# Fitting a helical minibinder to a thioredoxin family protein

The target was a thioredoxin family protein from Mycoplasmatota: MFKELMWNEAENKIASTKDIVFFVEFTTKWCNDCKVMKPIVDSLAEQYSEDANIQFIKIDAEDSELFRNYTNKLQILKVPTHMIFLNNEIINKGYEYWPKEILNSWIEKALSLIEKEKIDY

The starting design was a minibinder of 69 residues: NIEEVIETSEKLIKQIPILIEKLTYNIEQIRKDPNSEEAELAIASFIRNARILIKVQIRLITQLIKLLQ

The two are predicted to dock like this:
Amino acid sequence: MFKELMWNEAENKIASTKDIVFFVEFTTKWCNDCKVMKPIVDSLAEQYSEDANIQFIKIDAEDSELFRNYTNKLQILKVPTHMIFLNNEIINKGYEYWPKEILNSWIEKALSLIEKEKIDY
Amino acid sequence: NIEEVIETSEKLIKQIPILIEKLTYNIEQIRKDPNSEEAELAIASFIRNARILIKVQIRLITQLIKLLQ
């Protein structure tokens, strides 16, 4: 389930939490493509509901003063934007519309990095 | 209460086919190039998803035990 946060809250959580993948969707209230994507990303979050190593966050990019803020390192230039964070690093970022299968593959890559570290290879 | 147990069981049951599909995909990725870094990541994913599937099954059994009480 997506939790709606302001970016400053989400940023602090991401920076202080190890070995948790954060799937972050940046939207706006006027974003029609975000409305089309909503059932797709909600379904994706439901598929991970029993996974303790991933959390889903939704950010209103205008409320957080990120939308087309060219001085911000996130560069949220279009909505929706999906970003994946792990251990305070950006693993993936994509503008606009992406198929559920592609978003899922980004998540699985990030989660696999946690498990690879545990295996001691 | 029984209603909470049923709702929890239904959510857990929905996860099983999803996890099976993930495990199947993990094997397919390993088969494509078994000696690659991508295969190493897919093996890690398989182990991780298999652990979650085991957890889901144990939680389902726990829900059944609650219904007997």

The site spanned two stretches of the target. One ran from the helical residues Glu46, Gln47 and Tyr48 into a loop containing Ser49, Glu50, Asp51 and Asn53. The other was a helical surface including Glu108, Leu111, Ser112, Glu115, Lys116 and Ile119.

All structures and binding outcomes here were computed, and none was measured in a lab. In each round, a script made substitutions in the running best, which was replaced only if the variant came out ahead.

## Along the binder's helices

Round 1 introduced L12K in the binder's first helix and I47K in its second. The starting design had no reliable placement on the target, so neither old residue had contacts to assign. The variant came out behind in the prediction. It also lacked a dependable pose, and trading two hydrophobic side chains for charges may have disturbed the binder's own packing.

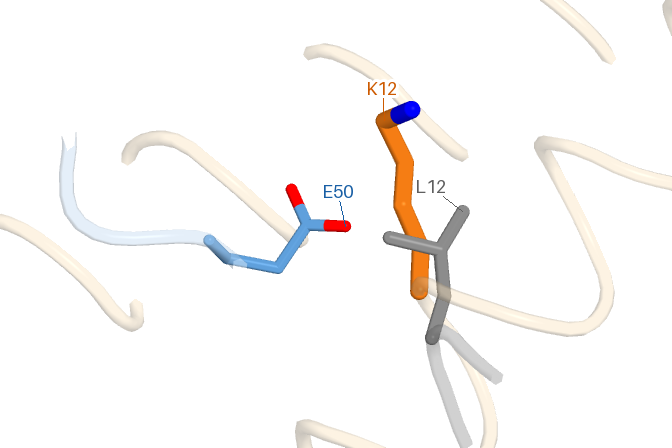
Binder substitution L12K near target Glu50, with the old side chain in gray, the new one in orange and the target in blue. These views use one predicted model apiece and draw its polar contacts as dashes; the discussion ignores those that don't recur across predictions.

Round 2 made A44G and K55Y in the second helix, where neither old residue had a known partner. The pair was predicted to weaken binding. No trustworthy contacts emerged to explain this, although glycine generally supports a helix less well than alanine.

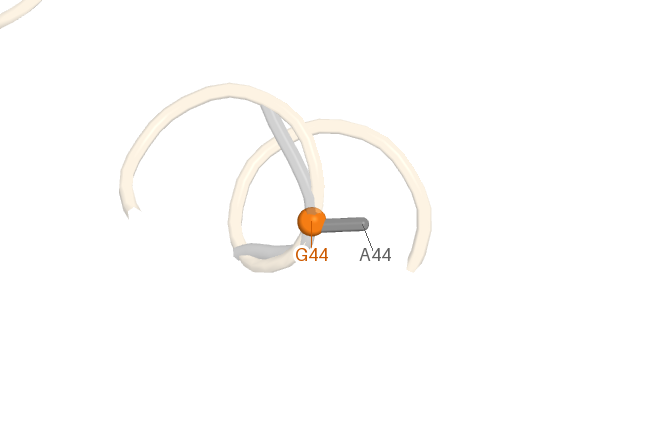
Binder substitution A44G, with the old binder laid onto the new pose and no target residue close enough to draw.

Round 3 added hydrophobic bulk to both helices through T24I and A44L, again at positions without defined contacts. Predicted binding was essentially unchanged, and the starting design stayed. The extra nonpolar surface was apparently not enough to settle the binder anywhere.

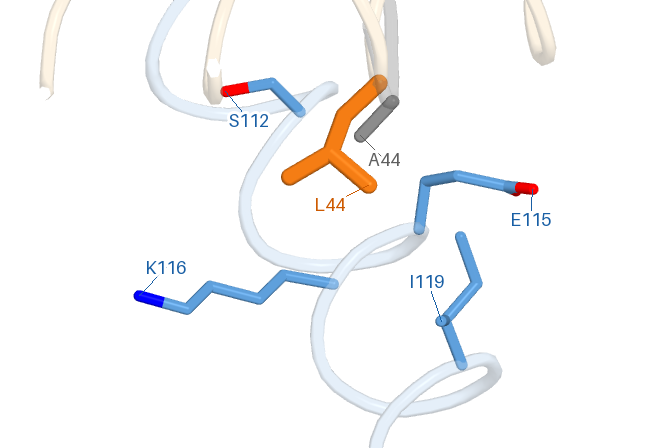
Binder substitution A44L with target Ser112, Glu115, Lys116 and Ile119.

Round 4 turned two nonpolar residues of the still unplaced second helix polar, with A44Q and I47D. The result was a predicted loss, and the pose remained uncertain. Both variants with a charge at binder position 47 had now fallen behind, perhaps because isoleucine supported the fold, though neither change was tested alone.

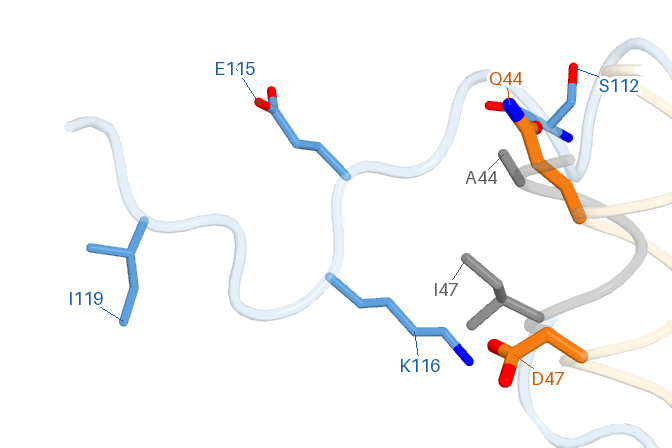
Binder substitutions A44Q and I47D with target Ser112, Glu115, Lys116 and Ile119.

Round 5 combined L41K and K55R, adding a positive charge to the second helix and reshaping another. What the old residues touched was unknown. The changes were expected to hurt, and without a credible pose the cause stayed open.

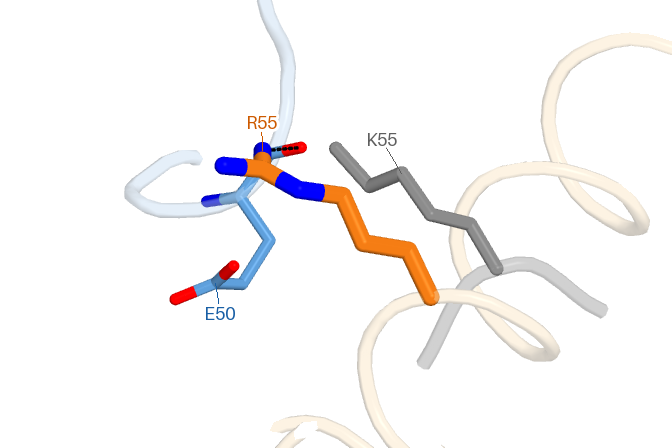
Binder substitution K55R beside target Glu50.

## Polar and nonpolar positions on the binder

Round 6 applied Q15L and I18S, exchanging polar and nonpolar character between neighboring turns of the first helix, neither with established contacts. The variant finished about level in the prediction and was not kept. Its position on the target was no clearer.

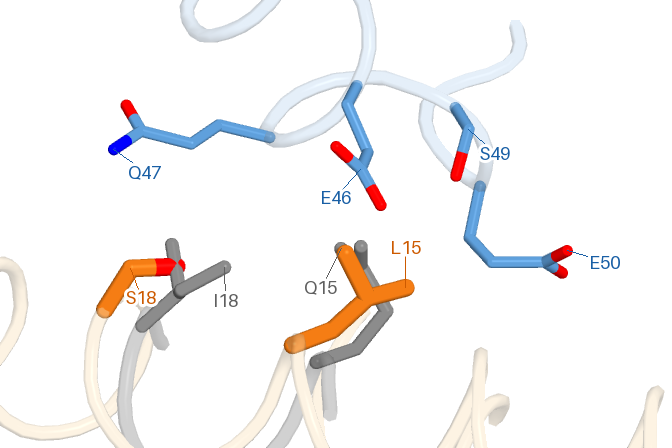
Binder substitutions Q15L and I18S with target Glu46, Gln47, Ser49 and Glu50.

Round 7 used R48M and R59V to remove two second-helix arginines with no assignable partners. Predicted binding was reduced, leaving the starting design as the running best. Losing positive charge could be costly against an acidic site, but the pose was too doubtful to confirm that.

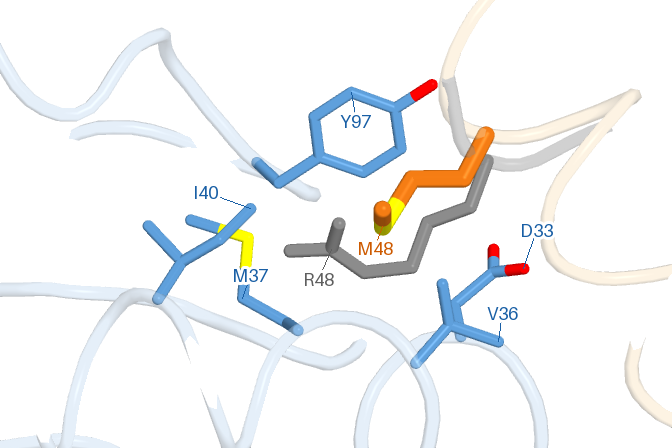
Binder substitution R48M with target Asp33, Val36, Met37, Ile40 and Tyr97, the old binder laid onto the new pose.

Round 8 paired K22R in the first helix with S45M in the second, where the old residues likewise had no defined contacts. This brought a large predicted gain, and the variant became the running best. Binder Arg22 lay against target Tyr48 and formed a salt bridge with Glu108, while binder Met45 nestled against target Leu111, Ser112 and Glu115.

Arginine's broad charged tip can meet an aromatic ring while pairing with an acid, which may have let it join both stretches of the site. Methionine offered flexible, nonpolar reach that serine lacked. Because they arrived together, neither could be given sole credit.

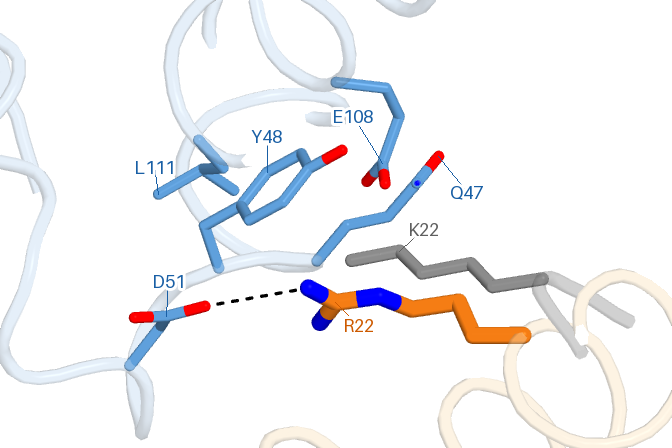
Binder substitution K22R among target Gln47, Tyr48, Asp51, Glu108 and Leu111.

## Around target Glu46 and Gln47

Round 9 tried Q15T and Y25T in the first helix. Binder Gln15 had hydrogen bonded to target Ser49 and the backbone of Glu46, and rested against Glu50, while binder Tyr25 had no consistent partner. Predicted binding hardly moved, so the running best stayed. Thr15 only grazed target Glu46 and Ser49, and Thr25 made no lasting contact. The glutamine's hydrogen bonds therefore seemed to contribute little overall.

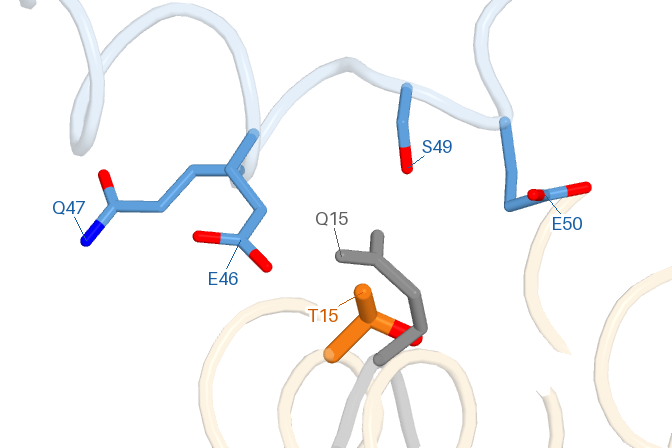
Binder substitution Q15T with target Glu46, Gln47, Ser49 and Glu50.

Round 10 replaced the same hydrogen-bonding glutamine through Q15F and added E37M, at a second-helix residue that had just brushed target Lys116. The variant came out far behind in the prediction, and its placement became unreliable. A rigid ring may have been too bulky at position 15, although the loss of binder Glu37 near a target lysine could also have mattered.

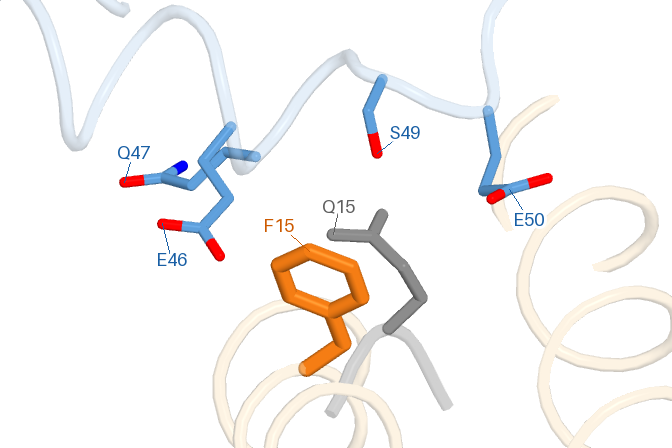
Binder substitution Q15F with target Glu46, Gln47, Ser49 and Glu50.

Round 11 made K14R and I18Y in the first helix. Binder Lys14 had no stable target contact, and Ile18 leaned on target Gln47. The pair was predicted to strengthen binding and was carried forward. Arg14 formed a salt bridge with target Glu46, while Tyr18 covered both Glu46 and Gln47. The new charge pair, the broader packing or both could have accounted for the gain.

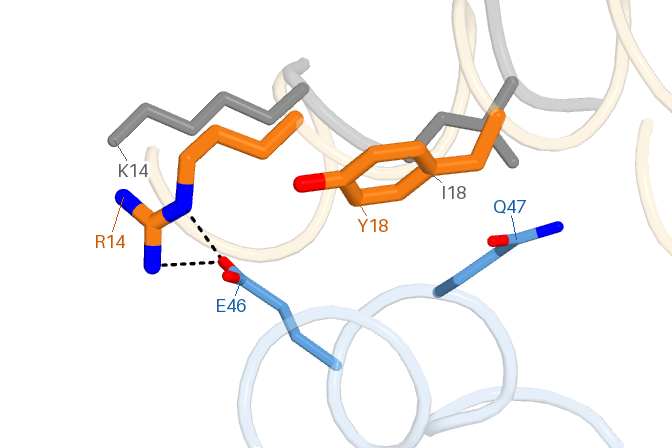
Binder substitutions K14R and I18Y with target Glu46 and Gln47.

## Across both stretches of the site

Round 12 revisited Q15T, now with M45T. Binder Gln15 still held its hydrogen bonds to target Glu46 and Ser49, and Met45 sat against target Leu111, Ser112 and Glu115. Predicted binding fell sharply. Thr15 skimmed target Glu46, Ser49 and Glu50, and Thr45 scarcely reached Glu115. Since Q15T had been tolerated in round 9, the likelier cause was position 45, where threonine seemed too short to cover the target helix.

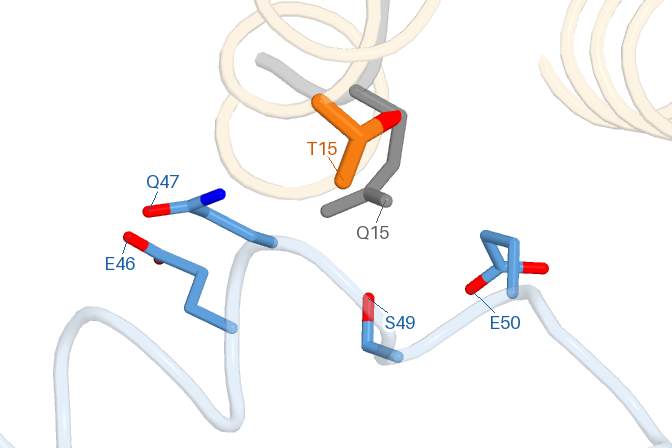
Binder substitution Q15T beside target Glu46, Gln47, Ser49 and Glu50.

Round 13 introduced R48Y and R59K in the second helix. Binder Arg48 had formed salt bridges with target Asp51 and Glu115, lain along the latter and hydrogen bonded to Asn53. Binder Arg59 had paired with target Glu50. A large predicted loss followed, with no dependable pose. Tyrosine could not supply a positive charge between the acids, and lysine kept its charge but had less reach than arginine. Either change might have loosened the interface.

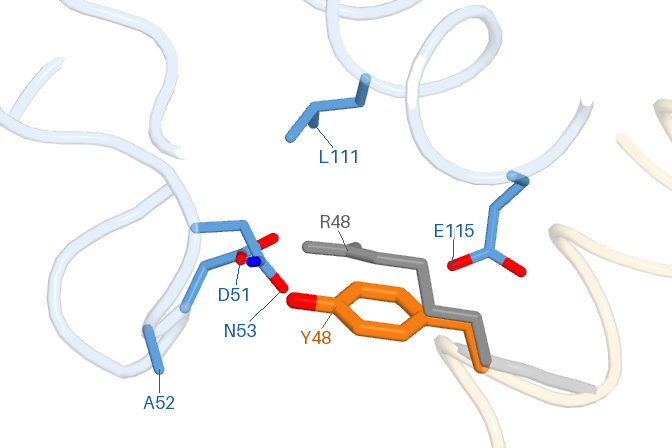
Binder substitution R48Y with target Asp51, Ala52, Asn53, Leu111 and Glu115, the variant laid onto the earlier design's pose.

Round 14 combined Y18I with R22E. Binder Tyr18 had covered target Glu46 and Gln47, while Arg22 lay against target Tyr48 and by now formed salt bridges with both Asp51 and Glu108. These substitutions were expected to hurt badly, and the round 11 design remained the running best. The variant could not be placed with confidence. Repulsion between the new glutamate and the target's acids was a plausible cause, though the reversal was not tested alone.

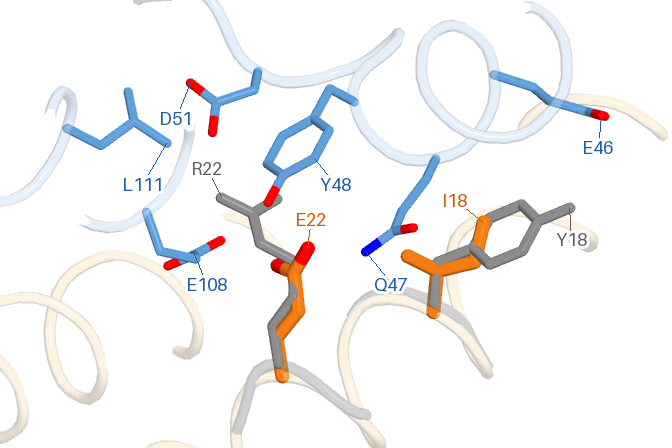
Binder substitutions Y18I and R22E with target Glu46, Gln47, Tyr48, Asp51, Glu108 and Leu111, the variant laid onto the earlier design's pose.

Round 15 coupled Q15I with the same reversion, Y18I. It removed the glutamine that bonded to target Ser49 and the Glu46 backbone, along with the ring over Glu46 and Gln47. The variant came out far ahead in the prediction and became the running best. Binder Ile15 packed against target Glu46, and Ile18 against Gln47.

Contacts shifted elsewhere too. Binder Lys11 gained packing against target Glu46 and a salt bridge with Glu50, and binder Arg59 settled against Glu50. Salt bridges from binder Arg22 to target Asp51 and from binder Glu37 to target Lys116 disappeared. Ile15 may have offered a better fit than smaller threonine or bulkier phenylalanine, letting the helix reseat, but its effect was not separated from that of Y18I.

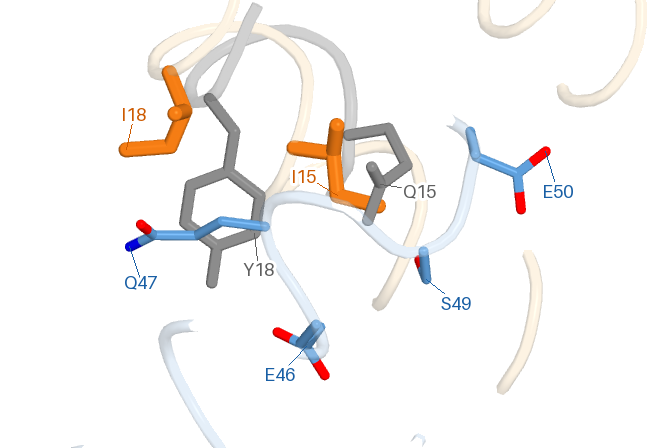
Binder substitutions Q15I and Y18I with target Glu46, Gln47, Ser49 and Glu50.

## The binder's second helix and the acidic loop

Round 16 made L41F and I52Q. Binder Leu41 had rested on target Ser112, Glu115 and Lys116, and binder Ile52 on the target loop's Glu50 and Asp51. Predicted binding was greatly reduced. Phe41 instead met target Lys109, Ser112 and Leu113, while Gln52 hardly reached the loop. Binder Met45 traded target Glu115 for Glu108, and binder Glu40 lost target Ile119. The helix appeared to have shifted, and new contacts, including a hydrogen bond from binder Arg22 to target Gln47, did not seem to compensate.

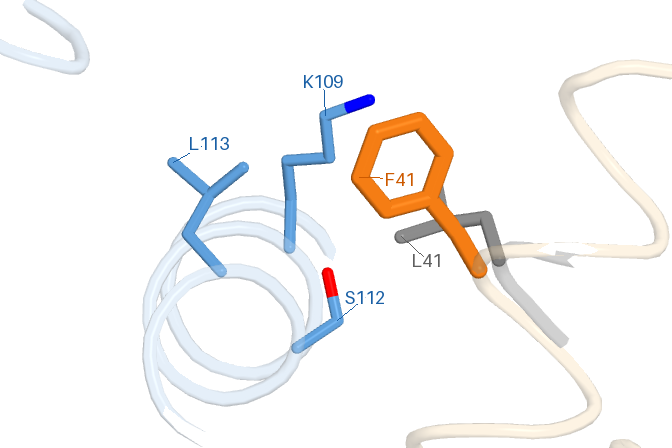
Binder substitution L41F with target Lys109, Ser112 and Leu113, the old binder laid onto the new pose.

Round 17 paired I20Q with I52Q. Binder Ile20, in the first helix, had no regular target contact, whereas Ile52 lay against target Glu50 and Asp51. The pair was predicted to weaken binding severely. Gln20 stayed off the target, and Gln52 hydrogen bonded to the Glu50 backbone. Despite some new contacts, binder Arg22, Glu40 and Leu41 lost their packing against target Tyr48, Ile119 and Glu115, respectively. Both I52Q variants had fared poorly, suggesting that nonpolar packing mattered there, although each carried another substitution.

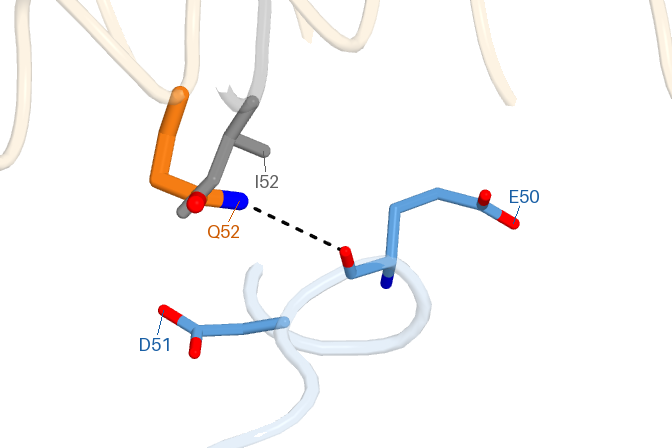
Binder substitution I52Q beside target Glu50 and Asp51.

## The whole interface

The best design overall came from round 15: NIEEVIETSEKLIRIIPILIERLTYNIEQIRKDPNSEEAELAIAMFIRNARILIKVQIRLITQLIKLLQ

It carried K14R, Q15I, K22R and S45M, with position 18 back at isoleucine. Its predicted binding was far better than the start's, and its interface was modelled with confidence.

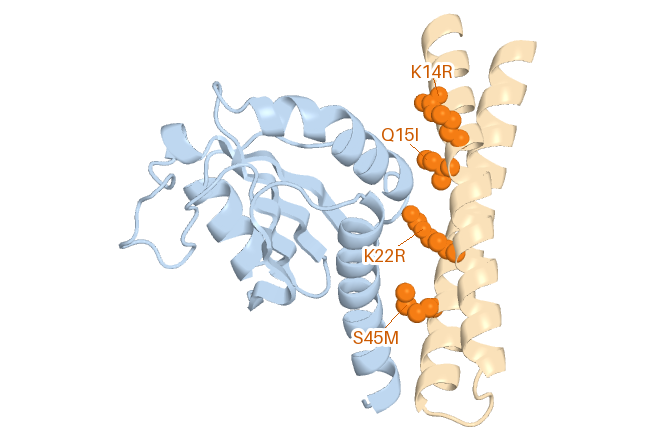
The final complex, with the target in pale blue, the binder in pale orange and side chains that differ from the start as orange spheres.

The predictions favored long, positively charged side chains facing this target's acids. Binder Arg22 paired with target Glu108 while lying against Tyr48, and binder Arg48 paired with target Asp51. Binder Arg14 met target Glu46, and binder Lys11 and Arg59 shared target Glu50.

Among those charges, they favored nonpolar side chains without rings: methionine at binder position 45 to reach target Leu111, leucine at 41 along the same target helix, and isoleucines at 15, 18 and 52 against target Glu46, Gln47 and the loop. Even acidic residues offered carbon surfaces to pack against, and a hydrogen bond was no guarantee of a better fit.

With the caution that every substitution was tested in a pair, the predictions argued against an acid at binder position 22, loss of the charge at 48, a short side chain at 45, phenylalanine at 15 or 41, and glutamine at 52.